How can a small helical protein hold on to a surface that mixes charge with grease? The site on our target, a DUF4426 domain-containing protein from Comamonadaceae, posed that problem. Its strands presented the basic K26, R35 and R106 alongside the nonpolar V39, L66, V101 and V110, with a helix carrying R43, T48 and H52 beside them.

The target sequence: MRPLPRLIAALALAACAASSQAQVHKTRQGDHLLRSSTVASNRIDPATAAQHGIEPAASRAVLNVLVLRRGGAADTPVAAAVTASMQNLAGVRRDISLREVNENGRVSYVGSYDFLPREVIDFEITALPDGAPPGSMLKLSYRERMWRY

The starting design, a 65-residue minibinder: NSSEELEERKRRMKKAAFKLFMSEKERLAAAYAADEDADEDEYLRQIDEAYLQYVFRLAAIERSN

Predicted starting complex, target first:
Amino acid sequence: MRPLPRLIAALALAACAASSQAQVHKTRQGDHLLRSSTVASNRIDPATAAQHGIEPAASRAVLNVLVLRRGGAADTPVAAAVTASMQNLAGVRRDISLREVNENGRVSYVGSYDFLPREVIDFEITALPDGAPPGSMLKLSYRERMWRY
Amino acid sequence: NSSEELEERKRRMKKAAFKLFMSEKERLAAAYAADEDADEDEYLRQIDEAYLQYVFRLAAIERSN
Repeated sequence: MRPLPRLIAALALAACAASSQAQVHKTRQGDHLLRSSTVASNRIDPATAAQHGIEPAASRAVLNVLVLRRGGAADTPVAAAVTASMQNLAGVRRDISLREVNENGRVSYVGSYDFLPREVIDFEITALPDGAPPGSMLKLSYRERMWRY
Repeated sequence: NSSEELEERKRRMKKAAFKLFMSEKERLAAAYAADEDADEDEYLRQIDEAYLQYVFRLAAIERSN
């Protein structure tokens, strides 16, 4: 069955979310996909965020990095050596400390970072899937303009 | 045996949190599938956010008394 003919209320909600800046970036190399997404730190329960070393703030974001292996019917999350860094226009570079999260077969890499309002930041994320040769490293580079949440 | 009762309560809460995550995932997937003009990047952002909310809820449950 093809779901194509229906418009749904989620489109209106997606339009509202789009006005708040969608921040998903992805790249593919060989059999792998690298995806980066961002969540505002103040959309997370404060006590829970603090437990993970994240203090919610209007100028703090949570980075989620996912590495997937291409499959026939679906892509499967896989473990990888993941790094993330950010650099502003003044050339100040900072690493984003990531930790591995593995729940119900979904492996991802999560960390937080601070930004200044209206700051332009270049992100560089690398991932080497576990057991893959160095030539299989994925690199994702992108630029974002930051707004307070 | 109040320690055992606490751990069983946490297990039930974690199971409920997982069901909430799966329900949200299914809702998002159905909405995306029903709209040929839907933005895939926004859909993926919503899925990733739902997962993070779930992960953080699990941590809160584990810390609770």

The binder met this surface mainly through its second helix. Its D41, D48 and E49 formed salt bridges, while its L52, V55 and F56 supplied nonpolar packing. At each step, a script mutated the best design so far, which I'll call the parent sequence. All the structures and binding effects I describe came from a predictive model, and none was measured at the bench.

## Step 1: A31->S + F56->V

For binding to the target, A31->S + F56->V was predicted to be detrimental. The binder's A31, in the first helix, had no lasting target contact, whereas its F56, in the second, had rested against the target's I44, T48, H52 and I54. The variant could not be placed reliably. Valine may have filled that patch poorly, but the two mutations were not separated, and both were dropped.

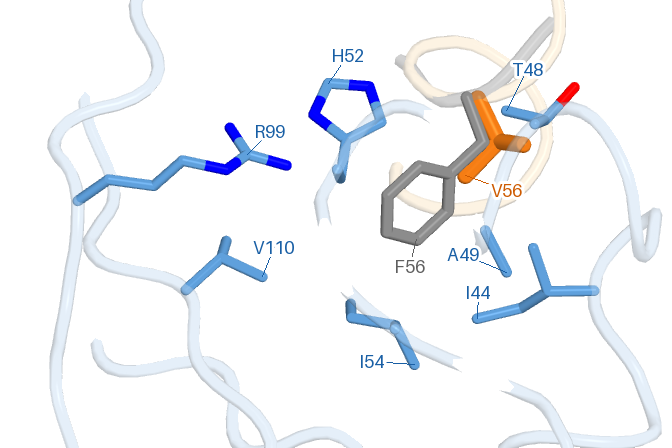
F56->V laid onto the earlier pose near the target's I44, T48, H52 and I54, with the old side chain gray, the new one orange and target residues blue. Each close-up shows one of several predicted models, with close polar atoms joined by dashes; only those that persist from model to model count as bonds in the text.

## Step 2: L44->F

Following L44->F, the binder was expected to hold the target about as tightly as the parent sequence. In the second helix, leucine had leaned on the target's K26 and R35, whose long side chains offer nonpolar stems. Phenylalanine kept only R35, so the larger ring apparently added nothing. Leucine stayed.

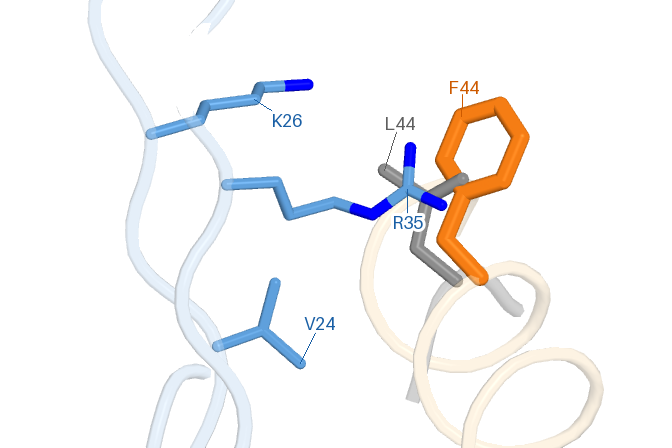
L44->F beside the target's V24, K26 and R35.

## Step 3: S3->E

I'd call S3->E neutral for predicted binding. Near the start of the binder's first helix, neither serine nor glutamate made steady contact with the target, so the added charge had no evident partner. The parent sequence was kept.

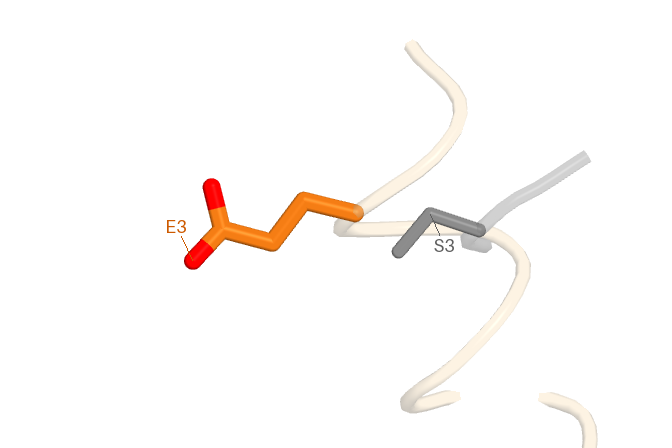
S3->E, with no target residue close enough to draw.

## Step 4: M13->E

For computed binding, M13->E was neutral. Trading a nonpolar side chain for an acid is a big chemical change, but neither residue engaged the target from this spot in the first helix. Methionine remained.

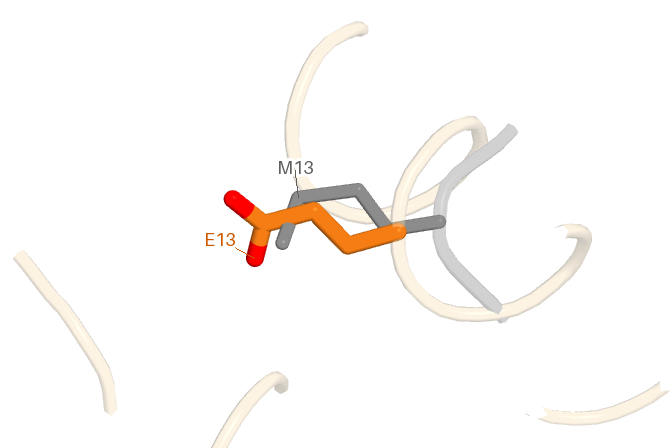
M13->E, with no target residue within drawing range.

## Step 5: V55->Y + F56->L

Following V55->Y + F56->L, the binder was predicted to bind more tightly. Tyrosine at 55 kept valine's contact with the target's V101. Leucine at 56 covered less than phenylalanine had, retaining the target's I44 and H52, but gained a backbone hydrogen bond to H52.

Elsewhere, the binder's D48 exchanged its hydrogen bond to the target's S37 for a backbone one to N64, and the binder's A60 reached the target's Q51. The helix may have settled differently, though neither mutation can take the credit alone. The pair entered the parent sequence.

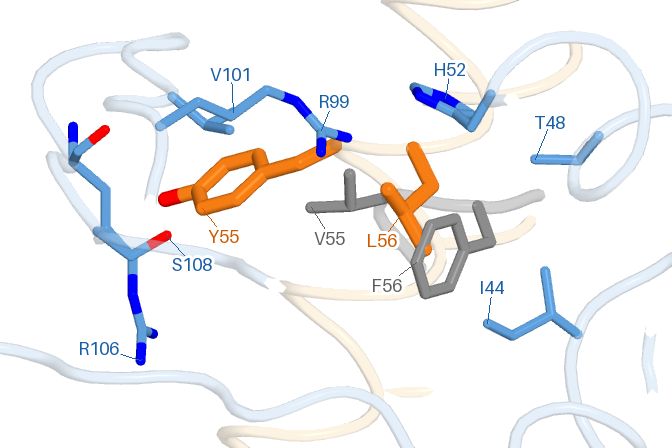
V55->Y + F56->L among the target's I44, T48, H52, R99 and V101.

## Step 6: L44->M

I'd call L44->M a loser for predicted binding. Leucine had been resting on the target's R35, which methionine only grazed. Since phenylalanine had kept that contact and been tolerated, I infer that firm packing against R35 mattered, and that flexible methionine supplied less of it. Leucine was retained.

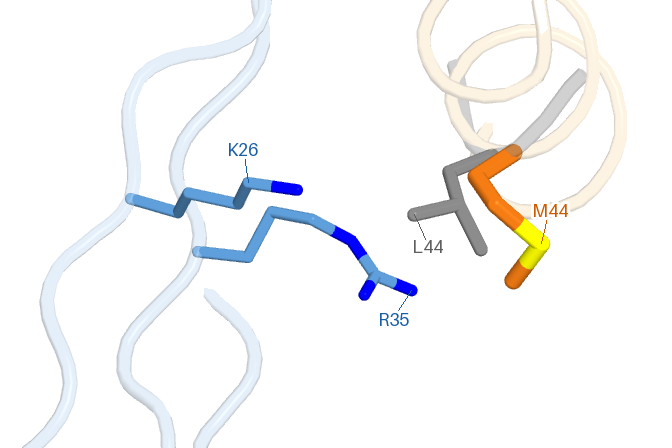
L44->M near the target's K26 and R35.

## Step 7: E49->K

For binding to the target, E49->K was computed to be severely detrimental. This second-helix glutamate had lain against the target's V39 and formed a salt bridge with its R43. With lysine, no dependable binding pose emerged. Reversing the charge presumably removed the attraction and could have added repulsion. The mutation was discarded.

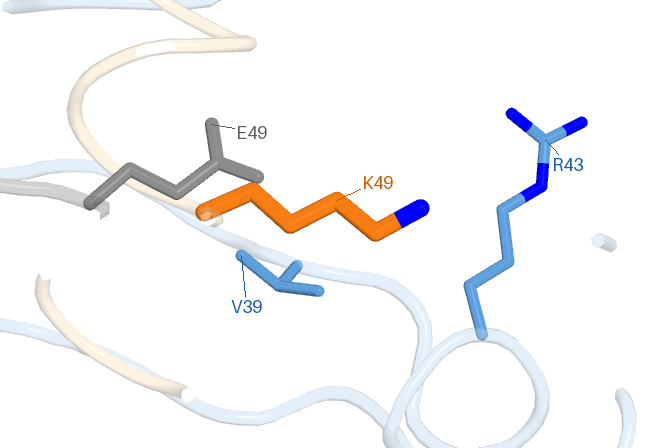
E49->K with the target's V39 and R43.

## Step 8: E49->Q

Following E49->Q, the binder was expected to bind far less tightly. Glutamine has nearly glutamate's shape and can still hydrogen bond, but it cannot form the salt bridge with the target's R43, and again the pose was uncertain. Repulsion alone therefore could not explain the lysine result. The negative charge itself seemed necessary, and glutamate stayed.

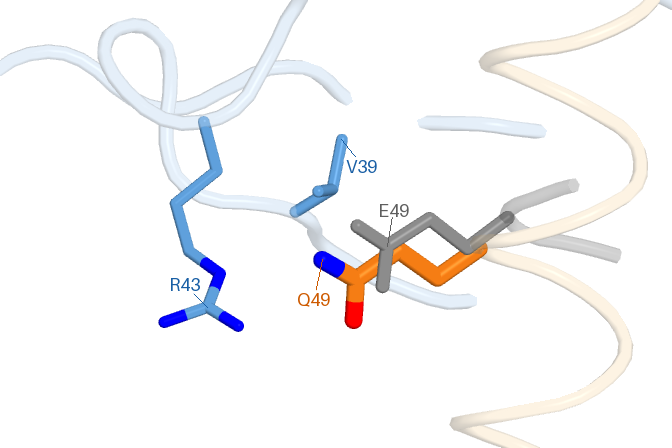
E49->Q with the target's V39 and R43.

## Step 9: Y54->L

I'd call Y54->L a winner for predicted binding. Tyrosine had hydrogen bonded to the target's N104, which leucine hardly reached. Meanwhile, the binder's F18, in the first helix, regained an earlier contact with N104, and its Y55 came against the target's H52. Removing the ring may have let these neighbors seat better, and leucine also favors a helix, but the contacts did not settle the cause. L54 was carried forward.

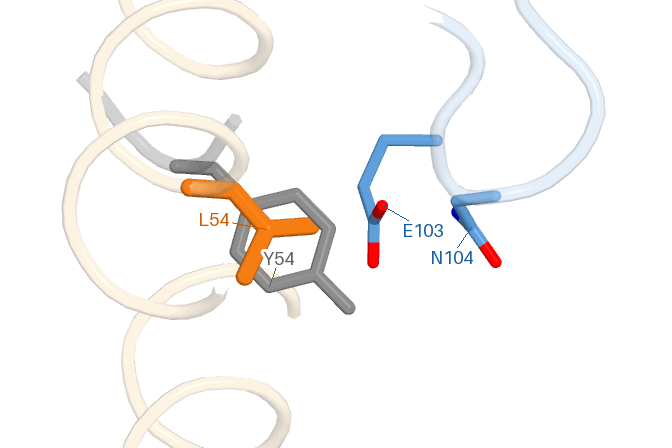
Y54->L near the target's E103 and N104.

## Step 10: R57->F

For modelled binding, R57->F was neutral. Arginine and phenylalanine both merely brushed the target's T48, suggesting that this second-helix position lay too far out for its chemistry to count. The parent sequence kept arginine.

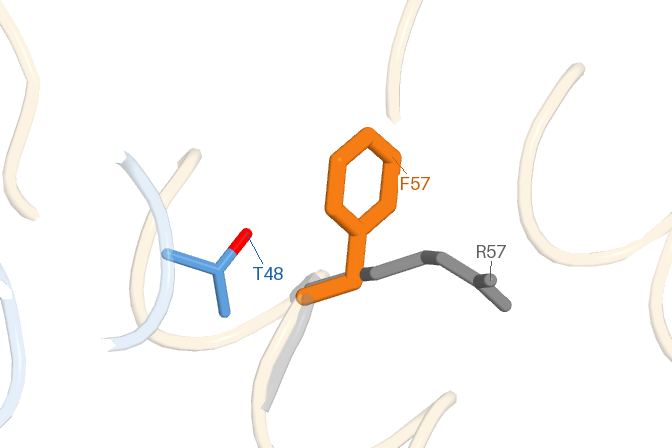
R57->F near the target's T48, with the old binder laid onto the new pose.

## Step 11: Y55->L

Following Y55->L, the binder was predicted to hold the target more tightly. Tyrosine had touched the target's H52, V101 and E103 and hydrogen bonded to R99. Leucine took different partners, the target's strand residues R106, V107 and S108.

The binder's F18 also moved from the target's N104 to R106, and its L44 recovered the target's K26. The binder's D48 gained packing with the target's L66 while losing a salt bridge to R106. I infer that leucine let the helix nestle against the strands, outweighing the polar bonds lost. L55 joined the parent sequence.

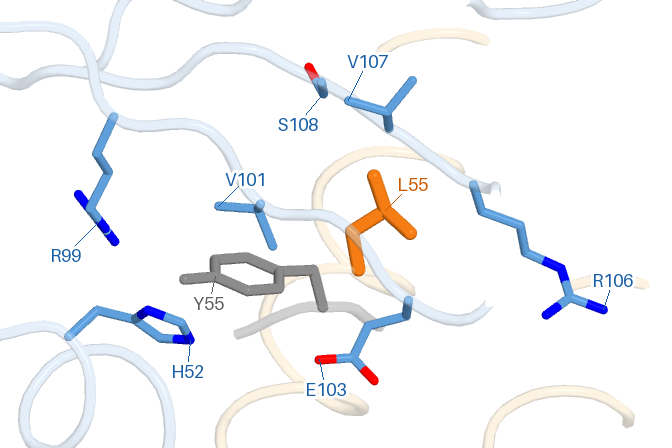
Y55->L among the target's H52, R99, V101, R106, V107 and S108.

## Step 12: L56->V

I'd call L56->V a heavy loser for predicted binding. Leucine's packing on the target's I44 and H52 disappeared, along with the backbone hydrogen bond to H52, and valine met only T48. Valine is shorter and branches at the beta carbon, right beside the backbone, so it probably suited both patch and helix poorly. This echoed step 1, now with the mutation isolated. Leucine stayed.

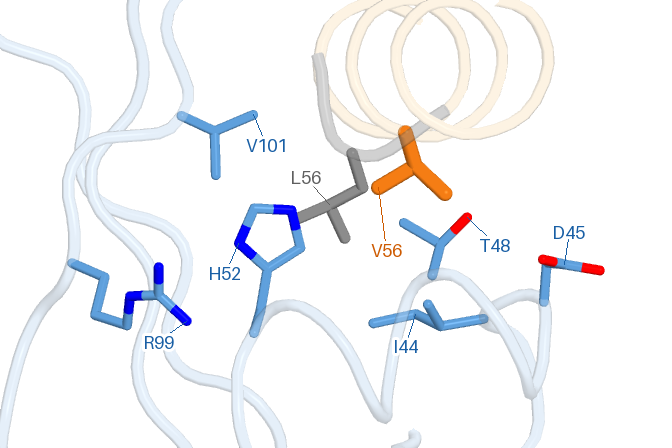
L56->V near the target's I44, T48 and H52.

## Step 13: D48->Q

For binding to the target, D48->Q was predicted to be detrimental. In the middle of the second helix, aspartate had formed a salt bridge with the target's R35. Glutamine preserved the contacts with the target's N64 and L66 and added hydrogen bonds, including to R35 and S37. Those neutral bonds apparently could not replace the charge pair, and aspartate was kept.

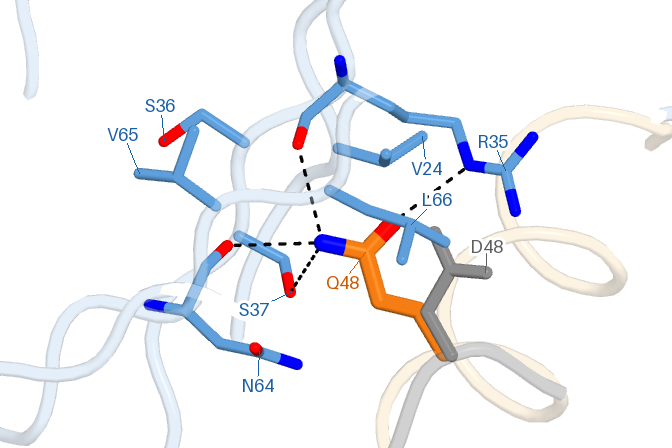
D48->Q among the target's R35, S37, N64 and L66.

## Step 14: F18->W + L56->I

Following F18->W + L56->I, the binder was expected to bind much less tightly. Tryptophan lay on the target's R106, as phenylalanine had. Isoleucine touched the target's I44, T48 and H52 but lost the backbone hydrogen bond to H52. Because isoleucine is beta-branched like valine, I suspect position 56, although tryptophan may have contributed. Neither mutation was adopted.

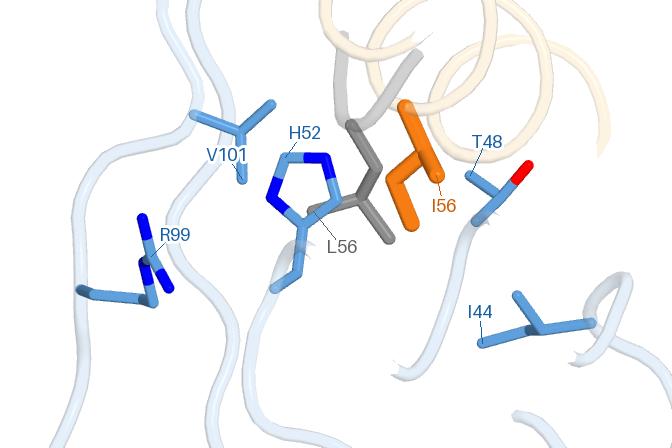
L56->I near the target's I44, T48 and H52.

## Step 15: L55->Y + A60->Q

I'd call L55->Y + A60->Q a major loser for computed binding. Tyrosine left the target's R106, V107 and S108 and returned to H52, V101 and E103, undoing the neighboring gains of step 11. Glutamine at 60 kept alanine's contact with the target's Q51, reached A47 and hydrogen bonded to T48. The reversal at 55 plausibly explained part of the loss, but glutamine's share was unknown. Both were dropped.

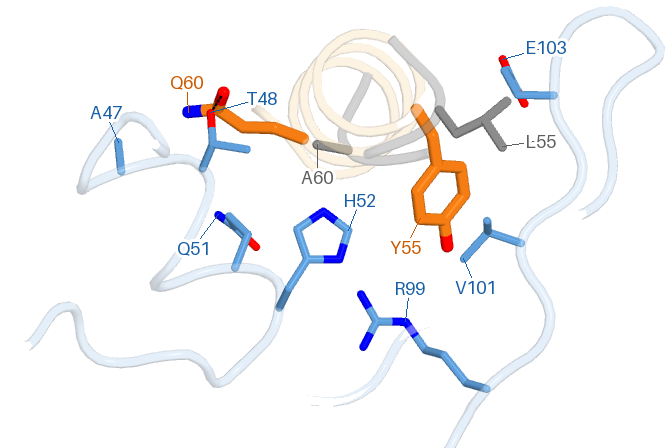
L55->Y + A60->Q near the target's A47, T48, Q51, H52, V101 and E103.

## Step 16: Q53->L + R63->M

For predicted binding, Q53->L + R63->M was neutral. Position 53 traded a hydrogen bond to the backbone of the target's R43 for packing on its I44. Near the second helix's end, methionine settled onto the target's Q51, which arginine had only skimmed. The binder's R57 also gained a salt bridge with the target's D45. Gains and losses may have cancelled, and the parent sequence stood.

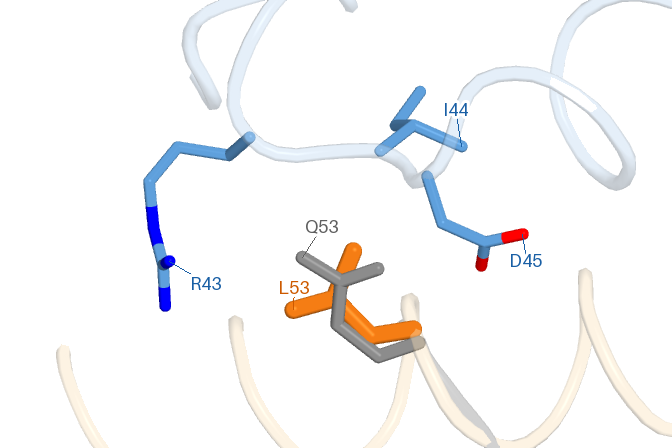
Q53->L beside the target's R43, I44 and D45.

## Step 17: E4->A

Following E4->A, the binder was expected to bind about as tightly as before. Neither residue had a stable target contact from the start of the first helix, so this acid had no salt bridge across the interface to lose. The mutation was not kept.

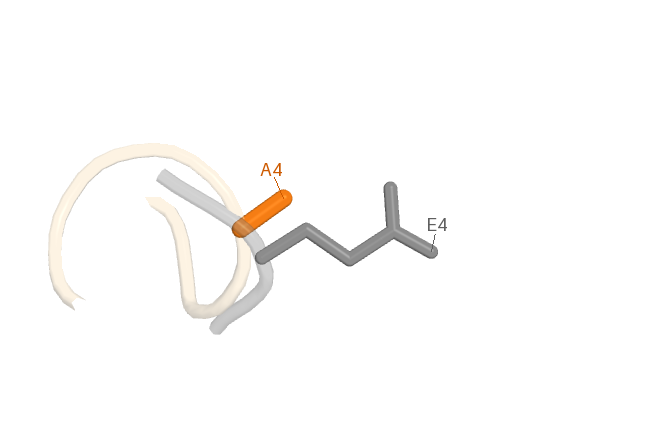
E4->A, with no target residue near enough to show.

## Step 18: Q53->Y + A59->H

I'd call Q53->Y + A59->H neutral for modelled binding. Tyrosine gave up glutamine's hydrogen bond to the target's R43 backbone and lay against V39. Histidine pressed on the target's H52, V101 and E103, which alanine had scarcely reached. The extra packing brought no net benefit, perhaps offset by the lost bond, and neither mutation was retained.

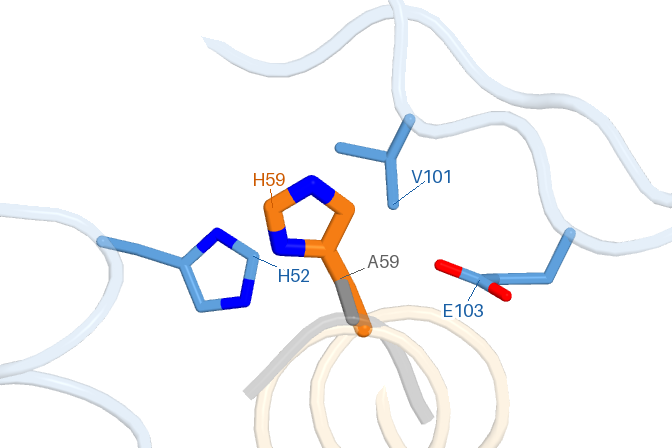
A59->H among the target's H52, V101 and E103.

## Step 19: N1->M

For binding to the target, N1->M was computed to be neutral. At the binder's N-terminal tip, neither asparagine nor methionine made persistent contact with the target. The parent sequence was unchanged.

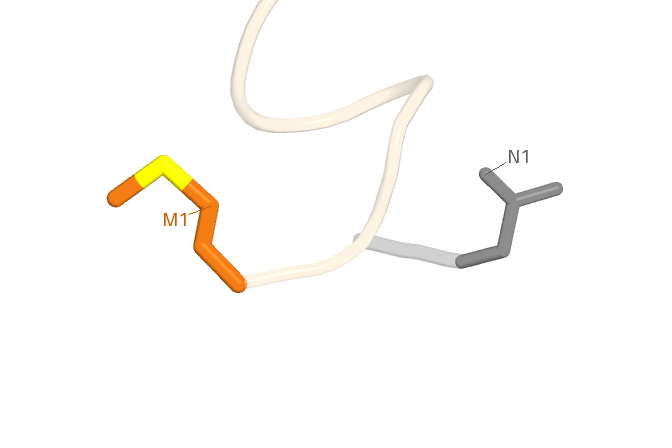
N1->M, with the old binder laid onto the new pose and no target residue close enough to draw.

## What the target asked for

The best design came from step 11 and differed from the start by Y54->L + V55->L + F56->L. It was predicted to bind far better, with a confidently modelled interface.

Its sequence: NSSEELEERKRRMKKAAFKLFMSEKERLAAAYAADEDADEDEYLRQIDEAYLQLLLRLAAIERSN

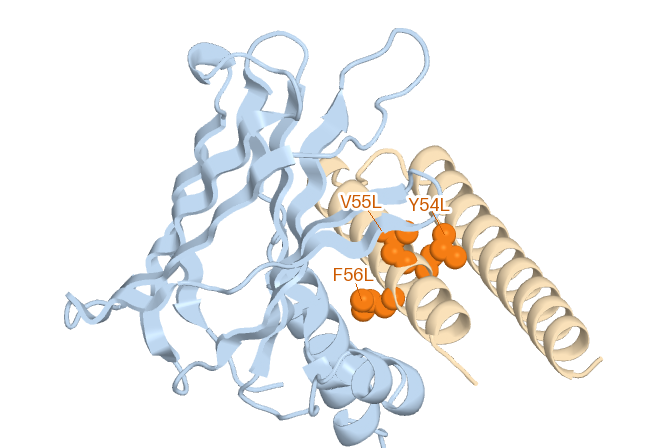
The final complex, with the target pale blue, the binder pale orange and side chains that differ from the start as orange spheres.

The predictions favored a helix with acids at binder positions 48 and 49, facing the target's R35 and R43. Glutamine substituted for neither, and lysine at 49 was very costly. They also favored leucines at binder positions 54, 55 and 56: the first largely clear of the target, the second against its R106 to S108, and the third against its I44 and H52. The binder's L44 was best left as a firm nonpolar partner for the target's R35. The binder's D41, Y51 and L52 also carried the interface, against the target's K26, L66 and V39 respectively, but were never varied.

The models argued against tyrosine at binder positions 54 and 55, methionine at 44, and valine, probably also isoleucine, at 56. Mutations away from the interface, or extra packing at its rim, offered little. Above all, the predictions favored preserving the charge pairs and fitting leucines beside them, even at the price of some hydrogen bonds.